Engineer: How does a binder cover a stretch of greasy helical side chains while accommodating the charged residues around them? That is the problem posed by this site on a bacterial ArsR family transcriptional regulator.

The target is: MRKTKVSVHHERLQVSSEILRAIAHPLRMKILEFIDRNTEINVNKIYNTLGLEQSITSQHLRILRLAGLVDTERDGKYVHYSINYEKVGGTVEGVKRFLEKSRVLQK

The starting 72-residue minibinder is: DLLAGLSPDQLEQVREMAKEIIQFIARMGKRKAGGKNPSIVQFYFDMTQKYAGEQEVNDAAFYLEKLNEAAN

Predicted structure:
Amino acid sequence: MRKTKVSVHHERLQVSSEILRAIAHPLRMKILEFIDRNTEINVNKIYNTLGLEQSITSQHLRILRLAGLVDTERDGKYVHYSINYEKVGGTVEGVKRFLEKSRVLQK
Amino acid sequence: DLLAGLSPDQLEQVREMAKEIIQFIARMGKRKAGGKNPSIVQFYFDMTQKYAGEQEVNDAAFYLEKLNEAAN
């Protein structure tokens, strides 16, 4: 089975502070990496494997979902999470623009 | 806006976050390659990690795009 397309679109995202704040958190990046390695996974496996409380994990997943970085699908009583690779890849352009405005990383 | 009123310390935190995001996305891209084109994928991954670590965001993003192209 072919894996999910890994494509970084060069679209000029209207990168809001919410999207950058959503991805720029060590625990949320760890959650994203865990979901990525498992392709699709329910919240119970996320918090159990990472040793997190369910409520904390759900809060982080909500932040990621509202920023569009993960997608959800209901599977009975559980919600399965998968990564929106287009949106995650698009944050690179947002980071570039954010840092360009700061003039910290301008070439 | 994220840049409005940021102190030098806050700008440094943002630079560190930018490095972490790029390096994270590169790890995802390399893993999704699944061993396809291993030499060129490894080269683009190494270049992405190098430039992200040096906070050369534009160079890192260029090699990240190449990594993703080679992974497909």

Analyst: Every structure and binding outcome here is computed, and none is measured. Each variant is compared with the template, the best binder so far.

Engineer: Binder V57 rests against target K96 and L99. Is V57→F an upgrade?

Analyst: No, more of a predicted sidegrade. The ring keeps only L99, and binder A18 and I21 each lose a contact, so the added bulk seems to buy nothing.

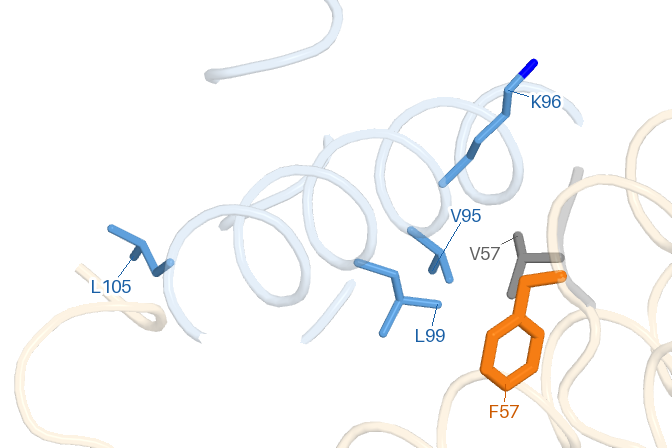
V57→F, with the old side chain gray, the new one orange, and target V95, K96, L99 and L105 blue. In every panel, a dashed line is a polar contact in that particular model; the text goes by what most predictions agree on, which may be fewer bonds.

Engineer: N72, at the binder's end, only grazes target K5. Is the N72→Q variant worse at binding than the template?

Analyst: No, they're predicted to be comparable. Glutamine finds no lasting partner, suggesting a peripheral position, although binder L11 gains target S102.

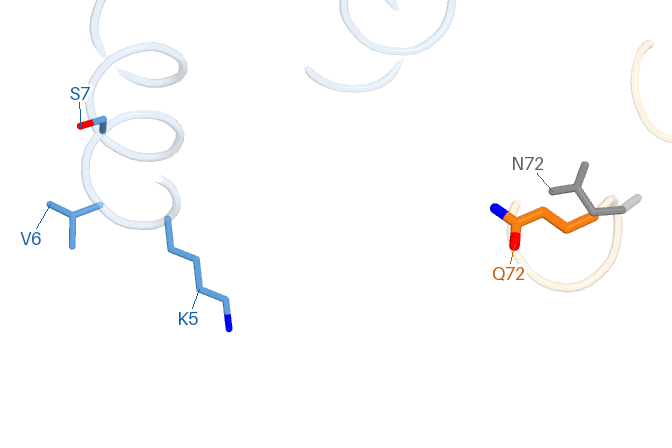
N72→Q near target K5, V6 and S7.

Engineer: M28, in the binder's first helix, touches target D36, Y85 and V88. Is M28→R a help, a hindrance or neither?

Analyst: A predicted hindrance. The variant has no reliable placement, but a charge probably sits poorly against that tyrosine and valine.

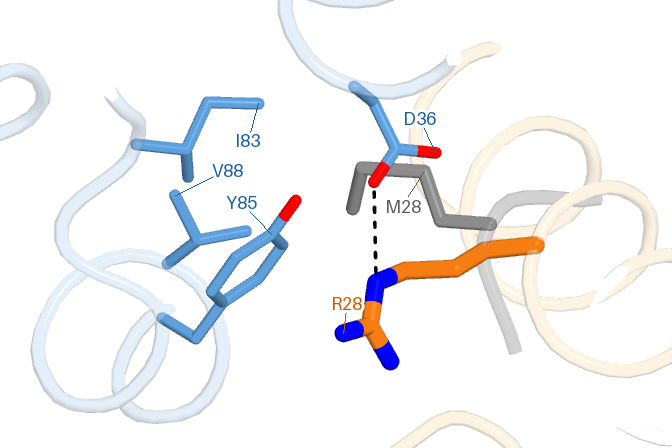
M28→R near target D36, I83, Y85 and V88.

Engineer: Binder K32 lies against target T4 and Y85. Is K32→I an upgrade?

Analyst: No, a computed downgrade. The bound arrangement is uncertain; branched isoleucine may lack lysine's flexible reach toward the tyrosine.

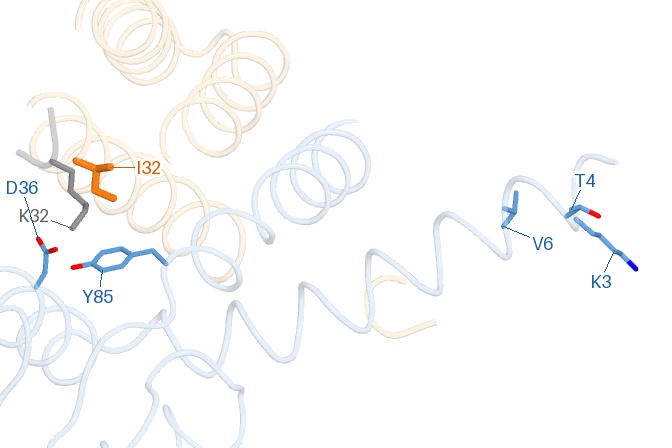
K32→I near target T4, D36 and Y85.

Engineer: Binder R31 forms a salt bridge with target D36 and touches R37. Does R31→G bind worse than the template?

Analyst: Yes, it's predicted to be worse. No dependable pose emerges. Glycine removes the side chain and can loosen a helix, and either could matter.

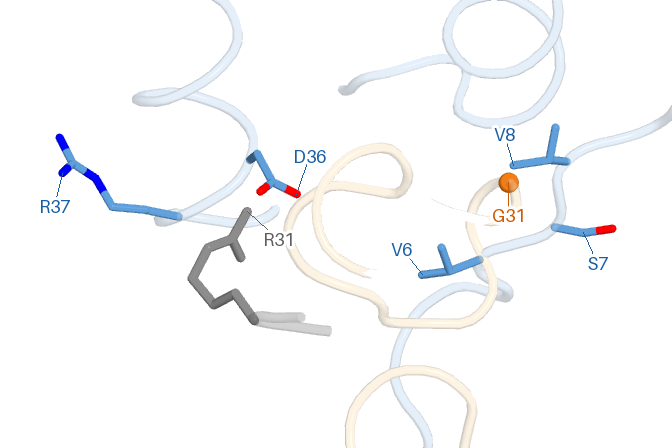
R31→G laid onto the template's pose, near target D36 and R37.

Engineer: Binder F24 contacts target M29, L32 and E33. What's your verdict on F24→L?

Analyst: A large help to predicted binding, and this becomes the template. Leucine keeps M29 and E33, while binder M28 now reaches target L32. The smaller hydrophobe probably lets its neighbors fit more closely.

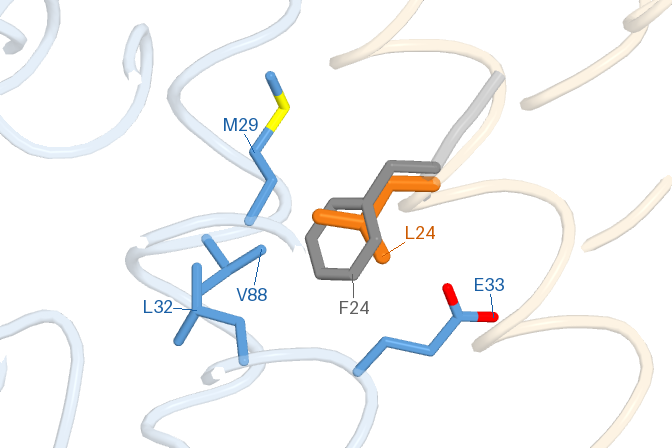
F24→L near target M29, L32 and E33.

Engineer: Binder R27 makes a salt bridge to target E33. Is R27→H an upgrade?

Analyst: No, a large predicted downgrade. Histidine holds no steady contact, probably being too short and too rarely charged to pair with that glutamate.

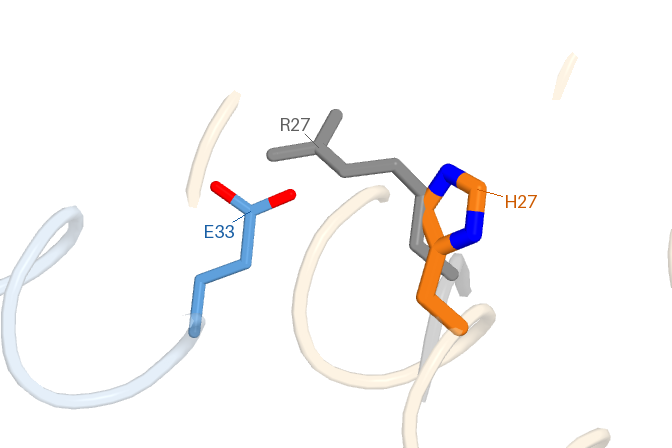
R27→H near target E33.

Engineer: A61, in the binder's third helix, touches target K96. Is the A61→D variant a worse binder?

Analyst: Yes, far worse as modelled. A salt bridge to lysine might seem plausible, but the variant cannot be placed confidently. Perhaps a carboxylate sheds too much water where alanine fits.

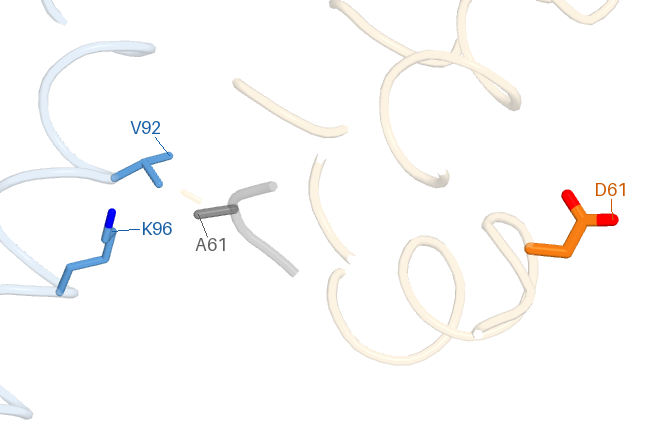
A61→D laid onto the template's pose, near target V92 and K96.

Engineer: Binder L64 leans on target V92. Does L64→S help, hinder or neither?

Analyst: It's predicted to hinder greatly. The pose is unresolved, but small, polar serine presumably gives up hydrophobic packing on the valine.

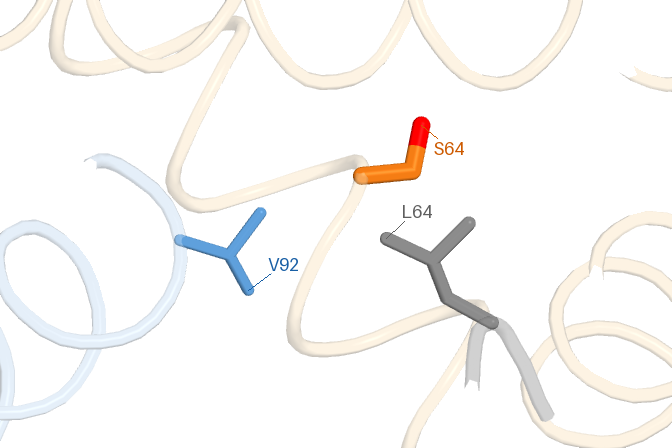
L64→S laid onto the template's pose, near target V92.

Engineer: In this template, binder R31 both pairs with target D36's charge and hydrogen-bonds to its backbone. Is R31→S an upgrade?

Analyst: No, a steep computed downgrade. Serine only brushes D36, and binder M28 trades target L32 for I83 and V88. Serine looks too short to span the gap.

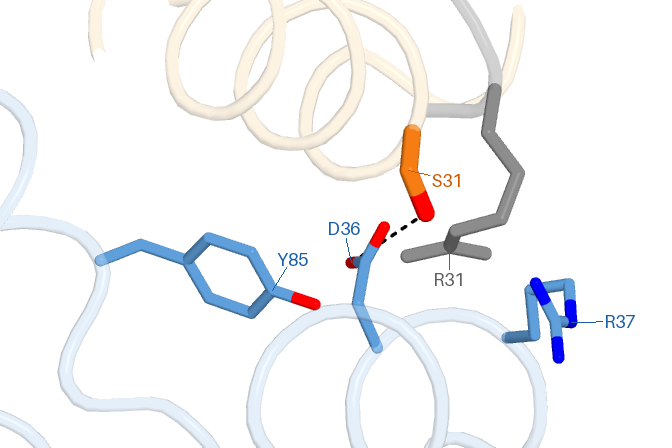
R31→S near target D36, R37 and Y85.

Engineer: Binder M17 touches target A24, H25, P26 and M29. Is M17→Y worse than the template?

Analyst: No, their expected binding is comparable. Tyrosine keeps all but H25. Elsewhere, binder Q10 and I25 gain contacts while L3 loses one, so the changes may cancel.

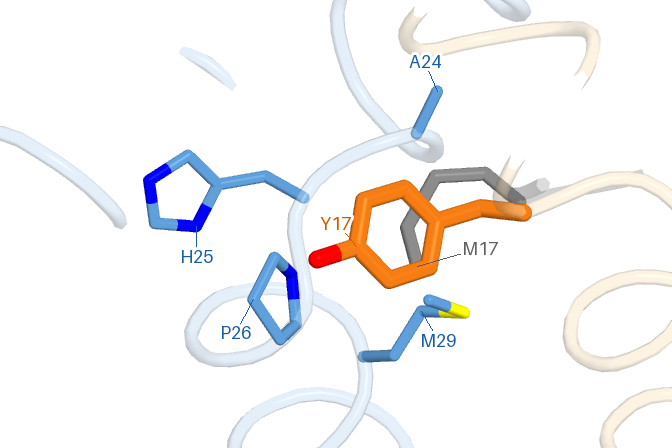
M17→Y near target A24, H25, P26 and M29.

Engineer: Binder A18 sits against target L99. Your verdict on A18→L?

Analyst: A predicted help, and it joins the template. Leucine meets target F98 instead, and the pose shifts: binder D1 and L2 hydrogen-bond to the backbones of target R103 and K101, respectively. The gain could come from the larger hydrophobe, those bonds or both.

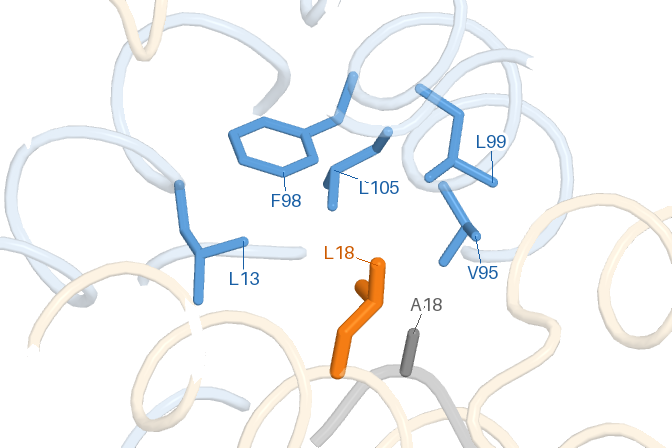
A18→L near target V95, F98 and L99.

Engineer: Binder G29 has no stable contact with the target. Is G29→L an upgrade?

Analyst: Yes, a modelled upgrade, also carried forward. Leucine reaches target V88, likely covering more nonpolar surface, and it favors a helix more than glycine does.

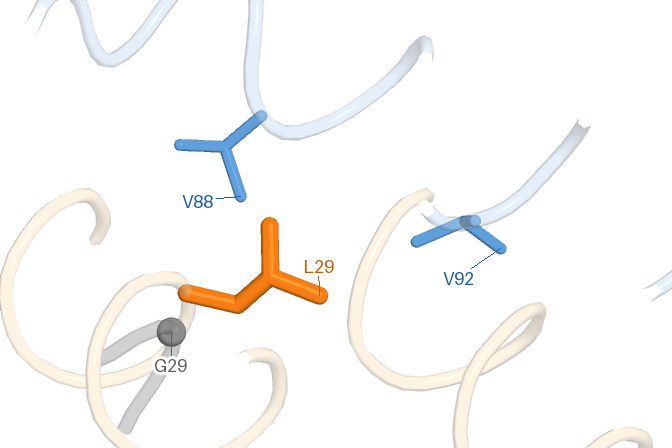
G29→L near target V88 and V92.

Engineer: Binder R31 still has its salt bridge and hydrogen bond to target D36, and touches R37. Is the R31→Q variant worse?

Analyst: No, they're computed to be comparable. Glutamine gives up those contacts and settles against target Y85. Given glycine and serine, length may matter more than charge here, although the templates differ.

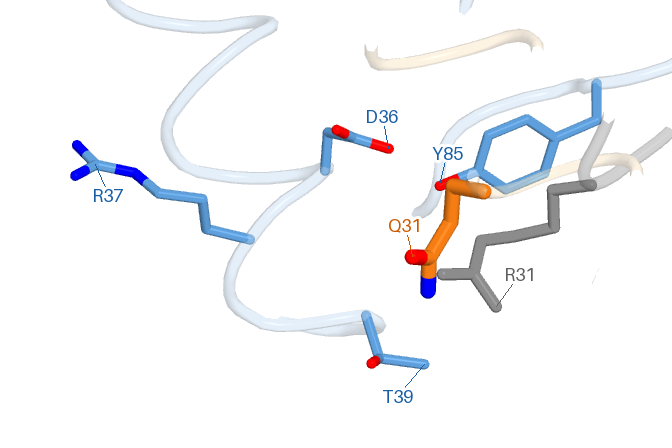
R31→Q near target D36, R37 and Y85.

Engineer: Binder M17 now touches only target A24. Is M17→W a help, a hindrance or neither?

Analyst: Neither, really, by prediction. Tryptophan keeps A24 and adds target H9, H25 and P26. The contacts don't explain why that brings no gain.

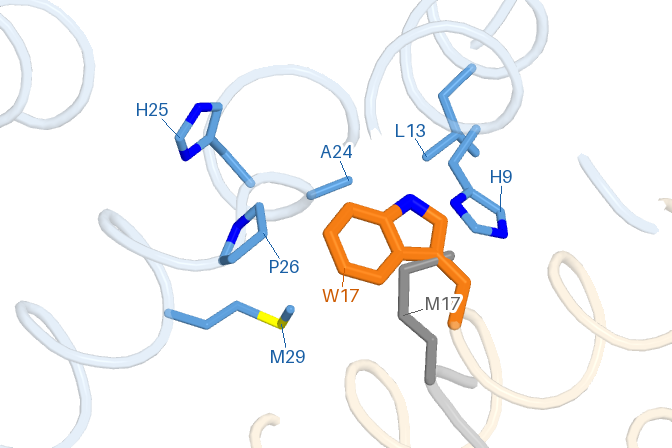
M17→W near target H9, A24, H25 and P26.

Engineer: Binder I25 nestles against target I23 and T91. Is I25→E an upgrade?

Analyst: No, a major predicted downgrade. Glutamate touches target V88, the pose shifts, and binder L2 loses its backbone bond to target K101. Burying a charge in this largely nonpolar patch is the likely cost.

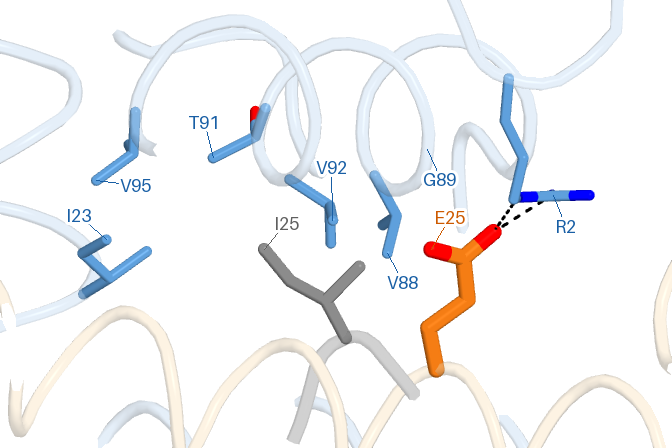
I25→E near target I23, V88 and T91.

Engineer: Binder L2 touches target F98 and K101, with that backbone bond to the latter. Does L2→E bind worse than the template?

Analyst: No, they're comparable as modelled. Glutamate keeps all these contacts, plausibly because a bond between backbones depends little on the side chain.

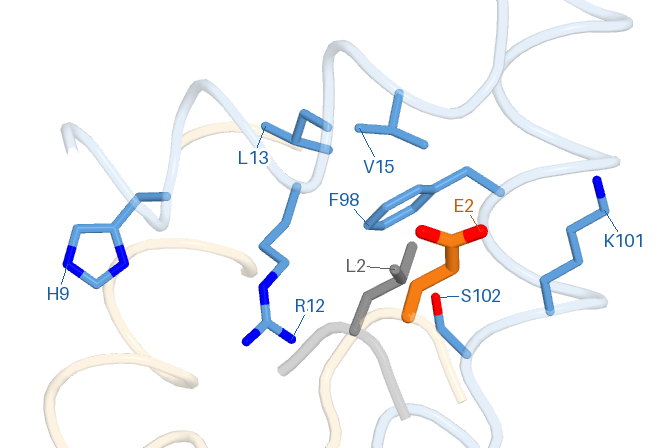
L2→E near target F98, K101 and S102.

Engineer: With binder I25 against target I23 and T91, what's your verdict on I25→Y?

Analyst: A large predicted hindrance. Tyrosine lies on target V88, G89 and V92 in a shifted pose, and binder L2 loses target F98 and K101. Like glutamate, it seems unable to fill a spot suited to a compact hydrophobe.

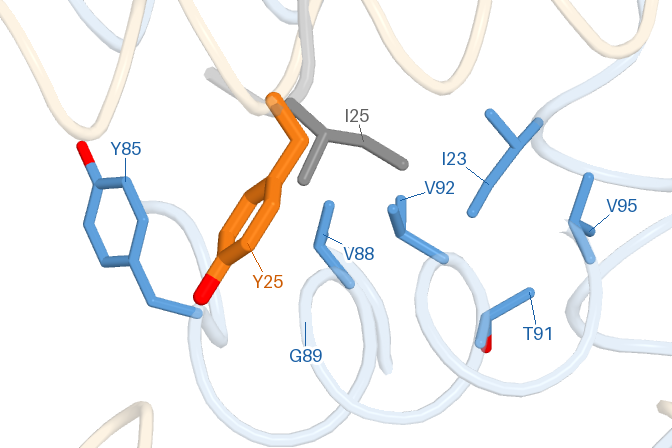
I25→Y near target I23, V88, G89 and V92.

Engineer: Which design ranks best overall?

Analyst: A18→L + F24→L + G29→L, predicted to bind far better than the start, with a confidently modelled interface.

Its sequence is: DLLAGLSPDQLEQVREMLKEIIQLIARMLKRKAGGKNPSIVQFYFDMTQKYAGEQEVNDAAFYLEKLNEAAN

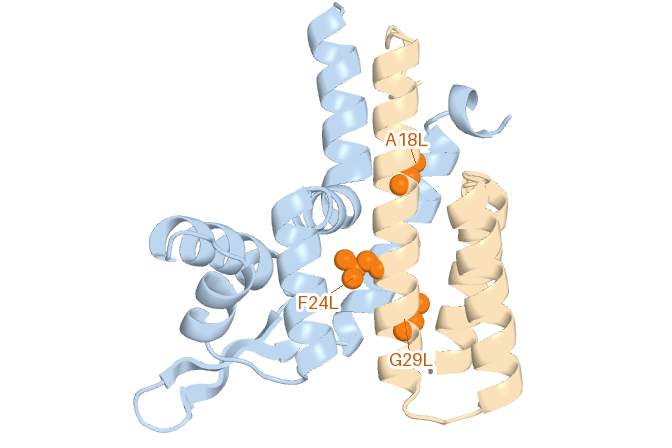
The whole final complex, with the target pale blue, the binder pale orange and the side chains changed by A18→L + F24→L + G29→L as orange spheres.

Engineer: So what does this target want from a binder?

Analyst: The predictions favor an aliphatic face on the binder's first helix: L18 on target F98, L24 on target M29 and L32, I25 on target I23 and T91, and both M28 and L29 on target V88. From the third helix, binder L64 covers target V92.

At the edge they favor long polar side chains: binder R27 paired with target E33, binder K32 along target Y85, and arginine or glutamine at binder position 31. Binder positions 2, 17, 57 and 72 tolerate the replacements tried. The predictions argue against charge at 25, 28 or 61, aromatic bulk at 24 or 25, and swapping in short side chains at 27, 31, 32 or 64.